# Mutating a minibinder against a Lactococcus DUF1934 protein

The target was a DUF1934 domain-containing protein from Lactococcus.

Target sequence: MEIIIRNRIVIDGQEEFIRETFEGDVKKLGNKIALYYKNAEEEKVLIKFDDKELSMTRYAEKPVVMRFHKGLPTHTLYEGLGRLEILTDGFHMNEELKHVKLKYRLAQNDIPIGEYRMRIDWKMS

Starting binder: EEDYKKYRNTNKGGSAFLPLGHLSPEVREYYEKIERKGKPMTKEEAKEFVSLIKKSVLAYLRQ

Folding the sequences together gives this model.
Amino acid sequence: MEIIIRNRIVIDGQEEFIRETFEGDVKKLGNKIALYYKNAEEEKVLIKFDDKELSMTRYAEKPVVMRFHKGLPTHTLYEGLGRLEILTDGFHMNEELKHVKLKYRLAQNDIPIGEYRMRIDWKMS
Amino acid sequence: EEDYKKYRNTNKGGSAFLPLGHLSPEVREYYEKIERKGKPMTKEEAKEFVSLIKKSVLAYLRQ
């Protein structure tokens, strides 16, 4: 399976477009879809989602967990930065077209860092 | 829709969800200074810290 992650990132009005492509596994567990892959740093990554929310766990030495739920502020603890706030403005999953889309903002101590528009696709490789 | 051809392949590590890459020494030193203080970060300190974070992230994304 091929997993493609695209993110449009806006920081201080400056726009960057990034893409990561991985070989991984896709499993359907009830109403949730789970994506498994190793990132470029050889850390295991688990992405789980349904039609309402998504979580990403990066299994680094200190695991990083990001949760995205429209209308519900979440946070993540990141080494060297402390607590980052996550505000999810948009969420859309399409199982037939095999993609999920996120729109979110990150902040530190209520100071905005940036805006993010992400799309994740999975397909037969 | 978006023009997906403009998305650059980033095989340099980090995470697409939080593309921080290698945080600059300035960010690390500032965070350590705040931690040594032992008091909550002030609003002025938070603004300066975020400014350093933004600079580090943008530099990473543009290399």

All structures and binding changes here were computed predictions, and none was checked by experiment.

## Tyr7Leu/Met41Ala/Lys54Glu

The binder's loop residue Tyr7 lay against target Arg6, Asn7, Phe17 and Ile18, Met41 was peripheral, and Lys54 in helix 3 formed a salt bridge with target Asp12. Mutating them was predicted to diminish binding. Leu7 covered less surface, and Glu54 lost the bridge, plausibly a costly change beside an acidic residue.

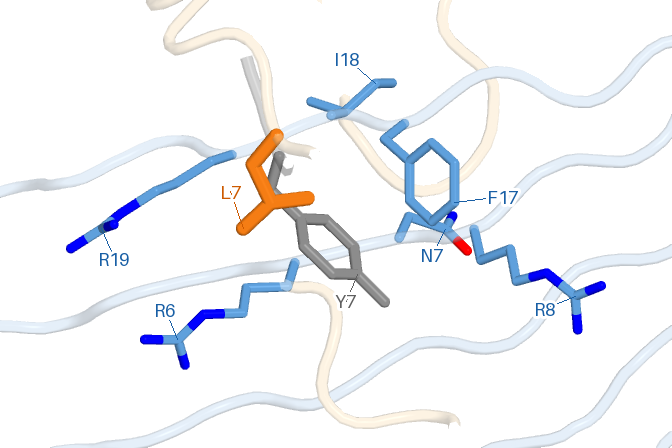
Tyr7Leu near target Arg6, Phe17 and Arg19, with the old side chain gray, the new one orange and target residues blue. Only one of the repeated predictions is pictured each time, with dashes for its possible hydrogen bonds; the text follows the consensus of the predictions, so the two can differ.

## Lys6Pro/Ala16Ser/Phe49Pro

Binder Lys6 touched target Phe17, Ala16 hydrogen-bonded to the target at Asn7 and Glu20, and Phe49 rested on target Leu81 and Gln108. This variant was predicted to diminish binding too. Ser16 kept only the Glu20 bond, and the prolines made little contact. Both prolines fell in helices, which they may have strained.

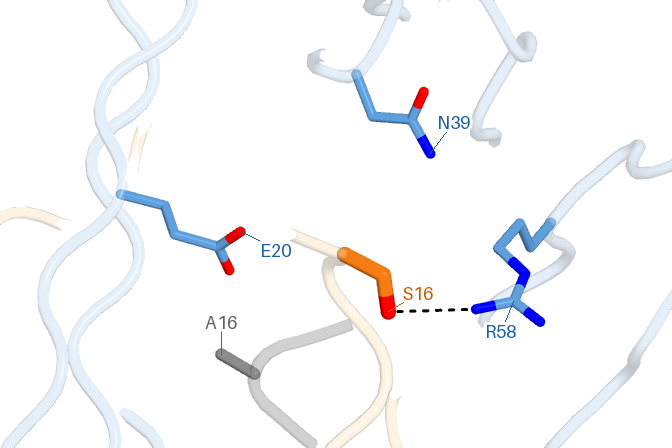
Ala16Ser near target Glu20, Asn39 and Arg58, with the old binder overlaid on the new pose.

## Phe17Ala/Leu18Phe/Arg28Tyr

Binder Phe17 filled a hydrophobic pocket including target Ile47, Met56, Phe68 and Met118. Its neighbor Leu18 touched target Met66, Tyr78 and Leu84, while Arg28 had no lasting partner.

Together the mutations were predicted to boost binding, and this became the working design. Ala17 reached only target Ile5, but Phe18 spread across target Val45, Met56, Arg58, Val64 and Met66, and Tyr28 met target Glu79 and Leu81. The new rings may have more than repaid the lost one.

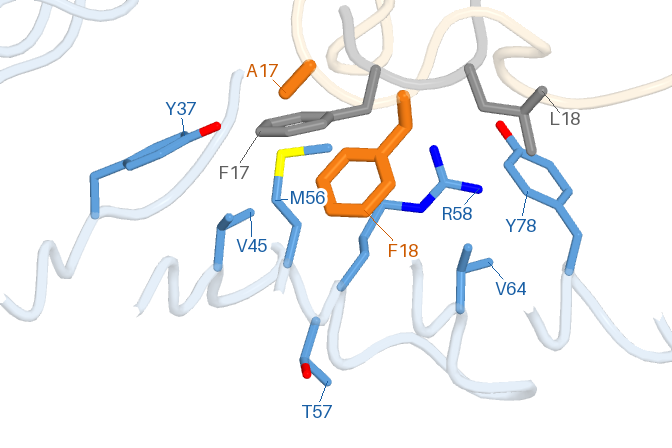
Phe17Ala and Leu18Phe near target Val45, Met56, Arg58 and Val64.

## Tyr4Leu/Tyr7Val

Both binder tyrosines leaned on target strand residues, including Arg6 and Arg19. Replacing them left predicted binding about the same, so the working design stayed. Leu4 lost contact and Val7 only grazed target Thr21, suggesting that the rings contributed less than their contacts implied.

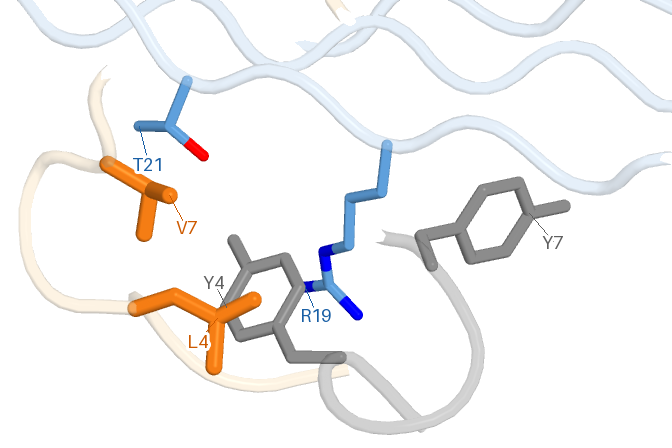
Tyr7Val and Tyr4Leu near target Arg19 and Thr21, with the old binder overlaid on the new pose.

## Tyr7Trp/Pro19Glu/Lys54Asn

Alongside Tyr7 and the salt-bridging Lys54, this variant changed binder Pro19, which touched target Met66 and Tyr116. It was predicted to diminish binding sharply. Trp7 kept the tyrosine's partners, but Asn54 lost target Asp12, and Glu19 put a charge against target Met66. Those last changes seemed the likelier causes.

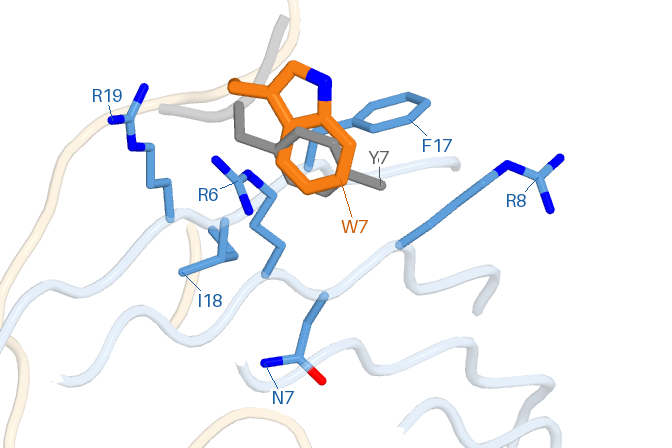
Tyr7Trp near target Arg6, Asn7, Phe17, Ile18 and Arg19.

## Ala16Leu/Lys43Arg/Leu58Lys

Binder Ala16 sat among target Ile5, Asn7, Ile18 and Glu20. In helix 3, Lys43 brushed target Ile111, and Leu58 touched target Ile11 and Gln14. The prediction was for diminished binding. Leu16 lost Ile5 and the Asn7 bond, perhaps through crowding, and Lys58 traded its packing for a salt bridge with target Asp12.

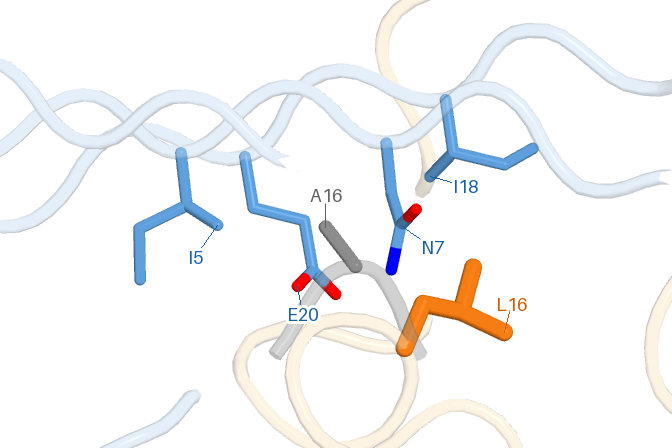
Ala16Leu near target Ile5, Asn7, Ile18 and Glu20.

## Asn9Glu/Ala17Phe

Binder Asn9 only skimmed target Arg19 and Glu20, and Ala17 touched target Ile5. The pair of mutations was predicted to boost binding and was carried into the working design.

Glu9 formed a salt bridge with target Arg19 and hydrogen bonds with target Thr21. The restored Phe17 refilled its pocket, while Phe18 shifted toward target Leu84 and Leu106. Charge pairing and hydrophobic burial could both have helped, though neither was tested alone.

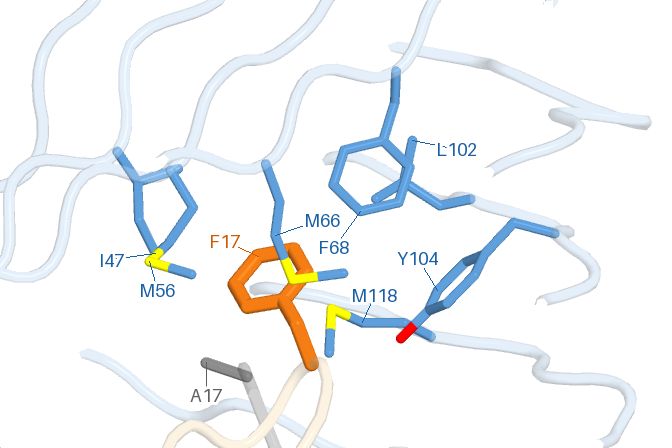
Ala17Phe among target Ile47, Met56, Met66, Phe68, Leu102, Tyr104 and Met118.

## Thr10Ser/Gly21Asp/Phe49Tyr

Binder Thr10 paired its backbone with target Arg19 and touched target Glu20. Gly21 made a backbone hydrogen bond to target Tyr78, and Phe49 lay on target Leu81 and Gln108. These mutations were predicted to diminish binding.

Ser10 lost the Glu20 contact, while Asp21 gained a salt bridge to target Arg58 and Tyr49 a hydrogen bond to the Leu81 backbone. Giving up glycine's flexibility may have outweighed those gains.

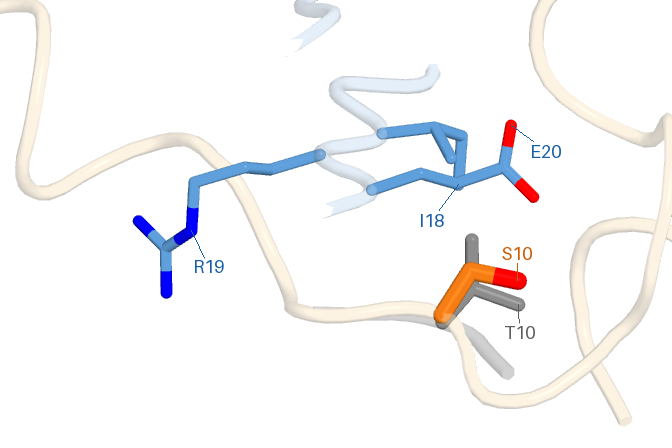
Thr10Ser near target Ile18, Arg19 and Glu20.

## Lys6Arg/Ala16Gly

Binder Lys6 rested on target Phe17, and Ala16 touched target Ile5 and Glu20 while hydrogen-bonding to Asn7 and Glu20. Binding was predicted to diminish. Arg6 kept its partner, but Gly16 held no lasting contact, so losing the methyl group probably loosened the loop.

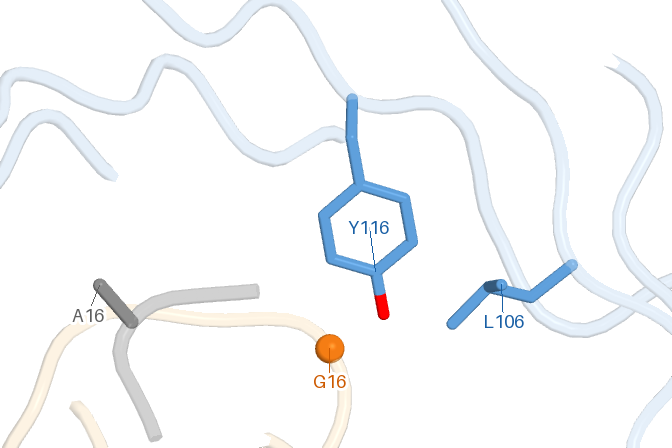
Ala16Gly with target Leu106 and Tyr116, and the old binder overlaid on the new pose.

## Lys6Glu/Phe49Arg/Leu61Phe

Here Lys6 and Phe49 changed along with binder Leu61, which lay against target Ile9, Glu16 and Ile18. The combination was predicted to diminish binding. Glu6 drew back from target Phe17, Phe61 lost Glu16, and Arg49 hydrogen-bonded to target Leu81 and Gln108. Its polar bonds may have been a poor exchange for ring packing.

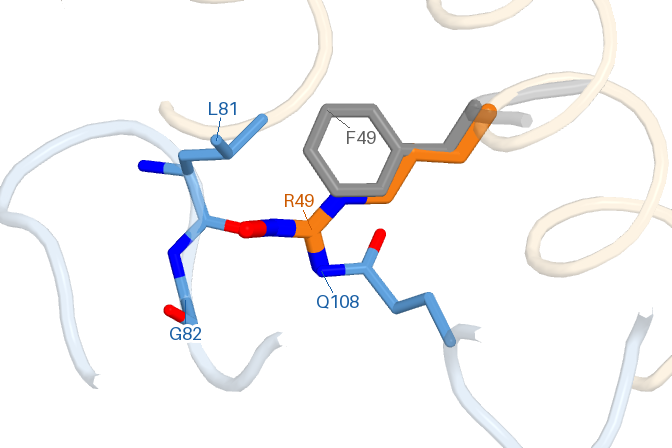
Phe49Arg near target Leu81, Gly82 and Gln108.

## Tyr4His/Phe17Leu/Leu20Ile

Binder Tyr4 hydrogen-bonded to target Arg6, Phe17 occupied the pocket, and Leu20 touched target Val64 and Tyr78 with a backbone bond to Arg58. Diminished binding was predicted. His4 and Ile20 lost their respective bonds to those arginines. Leu17 no longer reached target Ile47, Leu54 or Leu102, suggesting an underfilled pocket.

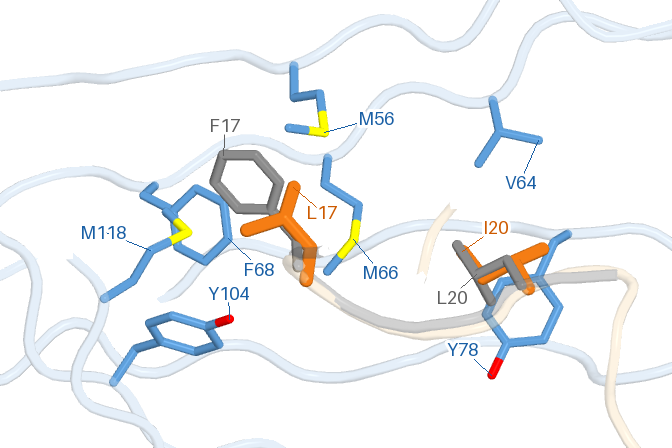
Phe17Leu and Leu20Ile near target Met56, Val64, Met66, Phe68, Tyr78 and Met118.

## Asp3Asn/Phe49Tyr

Binder Asp3 had no regular target partner, and Phe49 covered target Leu81 and Gln108. The variant was predicted to leave binding essentially unchanged and was not kept. Asn3 stayed uninvolved, while Tyr49 preserved the packing and bonded to the Leu81 backbone. That tolerance pointed to Thr10Ser or Gly21Asp as the earlier liability.

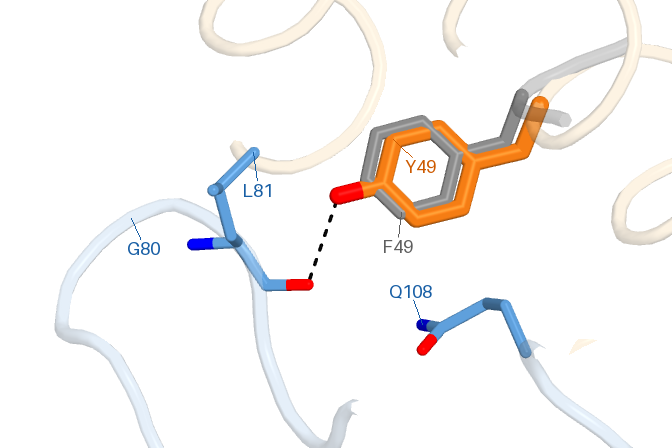
Phe49Tyr near target Gly80, Leu81 and Gln108.

## Lys6Arg/Tyr31His

Binder Lys6 touched target Phe17, and Tyr31 in helix 2 lay along target Gly80, Leu81 and Gly82. Predicted binding hardly moved, and the working design stood. Arg6 kept its contact, and His31 lost only Gly82. Arginine's apparent harmlessness strengthened the case against Ala16Gly.

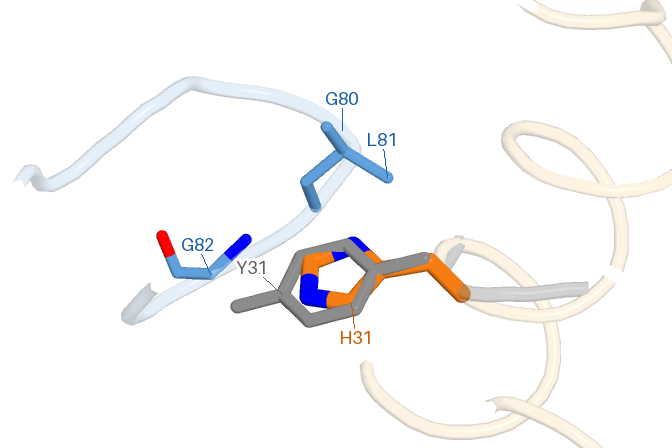
Tyr31His near target Gly80, Leu81 and Gly82.

## Arg8Leu/Phe17Leu/Lys54Tyr

Binder Arg8 and Lys54 formed salt bridges with target Glu16 and Asp12, respectively, while Phe17 filled the pocket. Replacing all three was predicted to diminish binding. The pose shifted and both bridges vanished, although Leu8 kept its backbone pairing and Tyr54 hydrogen-bonded to Glu16. Leu17 also lost target Phe68 and Leu102, so electrostatics and packing may both have suffered.

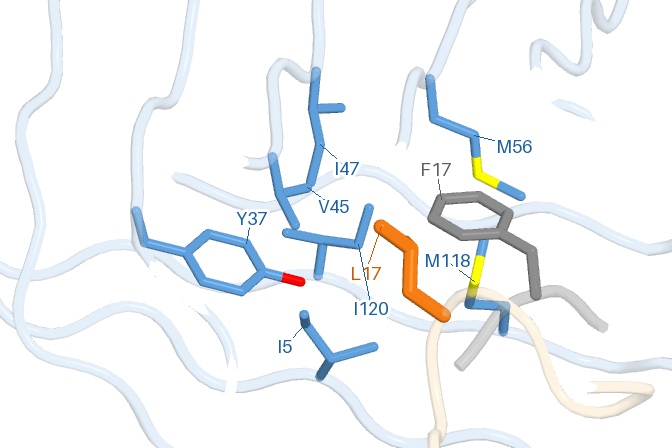
Phe17Leu near target Ile5, Ile47, Met56 and Met118.

## Asn11Asp/Phe18Tyr

Binder Asn11 lightly touched target Ala40, and Phe18 nestled against target Met66, Leu84 and Leu106. This pair was predicted to diminish binding. Asp11 remained marginal, but Tyr18 moved to hydrogen-bond with target Glu43 and Arg58. Its hydroxyl probably drew the ring away from a favorable hydrophobic site.

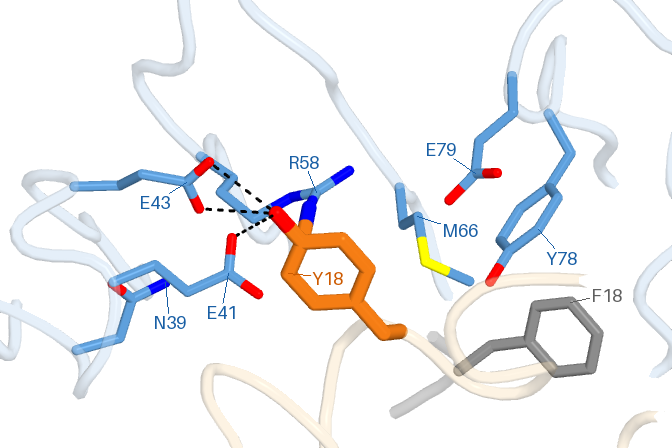
Phe18Tyr near target Glu41, Glu43, Arg58 and Met66.

## Glu9Tyr/Ala16Tyr

Binder Glu9 engaged target Arg19 and Thr21, and Ala16 fitted beside target Ile5, Asn7 and Glu20. The tyrosines were predicted to diminish binding greatly. Tyr9 lost the salt bridge and hydrogen bonds. Tyr16, apparently too large for the alanine's place, turned toward target Asn39 and Arg58.

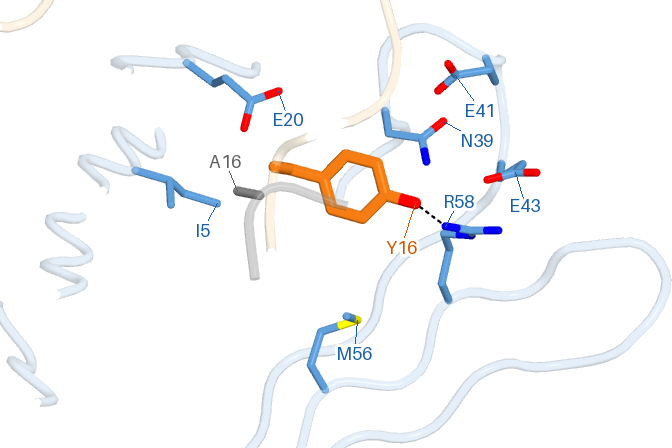
Ala16Tyr near target Ile5, Glu20, Asn39 and Arg58.

## Tyr7Phe/Gly21Trp

Binder Tyr7 lay across the target strands, and Gly21 made its backbone bond to target Tyr78. Binding was predicted to diminish steeply. Phe7 kept most contacts, whereas Trp21 leaned on target Arg58, and binder Phe18 and Leu20 lost their respective links to Met66 and Arg58. The bulky tryptophan probably distorted the loop.

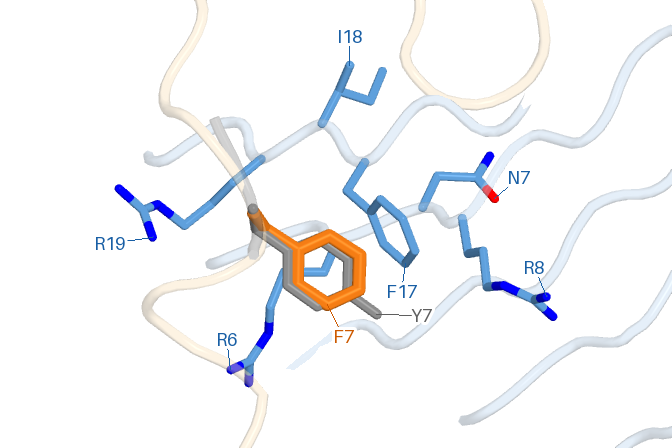
Tyr7Phe near target Arg6, Asn7, Phe17, Ile18 and Arg19.

## The final design

The best design overall came from the Asn9Glu/Ala17Phe variant. With Phe17 restored, it differed from the start by Asn9Glu/Leu18Phe/Arg28Tyr. It was predicted to bind better than the starting design, and its interface was modelled with confidence.

Final binder: EEDYKKYRETNKGGSAFFPLGHLSPEVYEYYEKIERKGKPMTKEEAKEFVSLIKKSVLAYLRQ

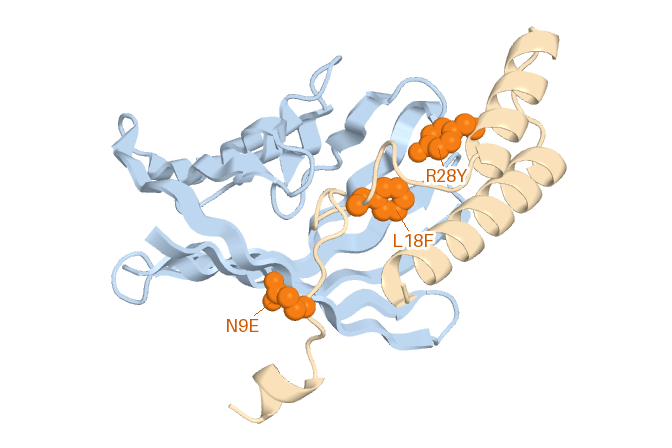
The final complex, with the target pale blue, the binder pale orange and side chains that differ from the start as orange spheres.

## What the predictions favored

Most mutations were tested in groups, so these preferences were inferred.

The binder's long loop carried the core of the interface. The predictions favored Phe17 in the pocket around target Ile47, Met56 and Phe68, with Phe18 against target Met66, Leu84 and Leu106. Alanine at 17 succeeded when Phe18 and Tyr28 arrived with it, but variants with leucine at 17 or tyrosine at 18 fell behind. Nearby, Ala16 and Gly21 appeared to need their compact shapes, as every variant replacing either fared worse.

Around this core, the predictions favored complementary charges: binder Glu9 with target Arg19, Arg8 with target Glu16, and Lys54 with target Asp12. Binder residues 8 and 10 also paired their backbones with a target strand. Near target Gly80 and Leu81, aromatic side chains suited binder positions 28, 31 and 49, with some latitude at the latter two. Binder Tyr4 and Tyr7 seemed replaceable.

The changes to avoid, on these predictions, were prolines within helices, bulk at binder positions 16 and 21, broken salt bridges, and polar groups that displaced hydrophobic packing.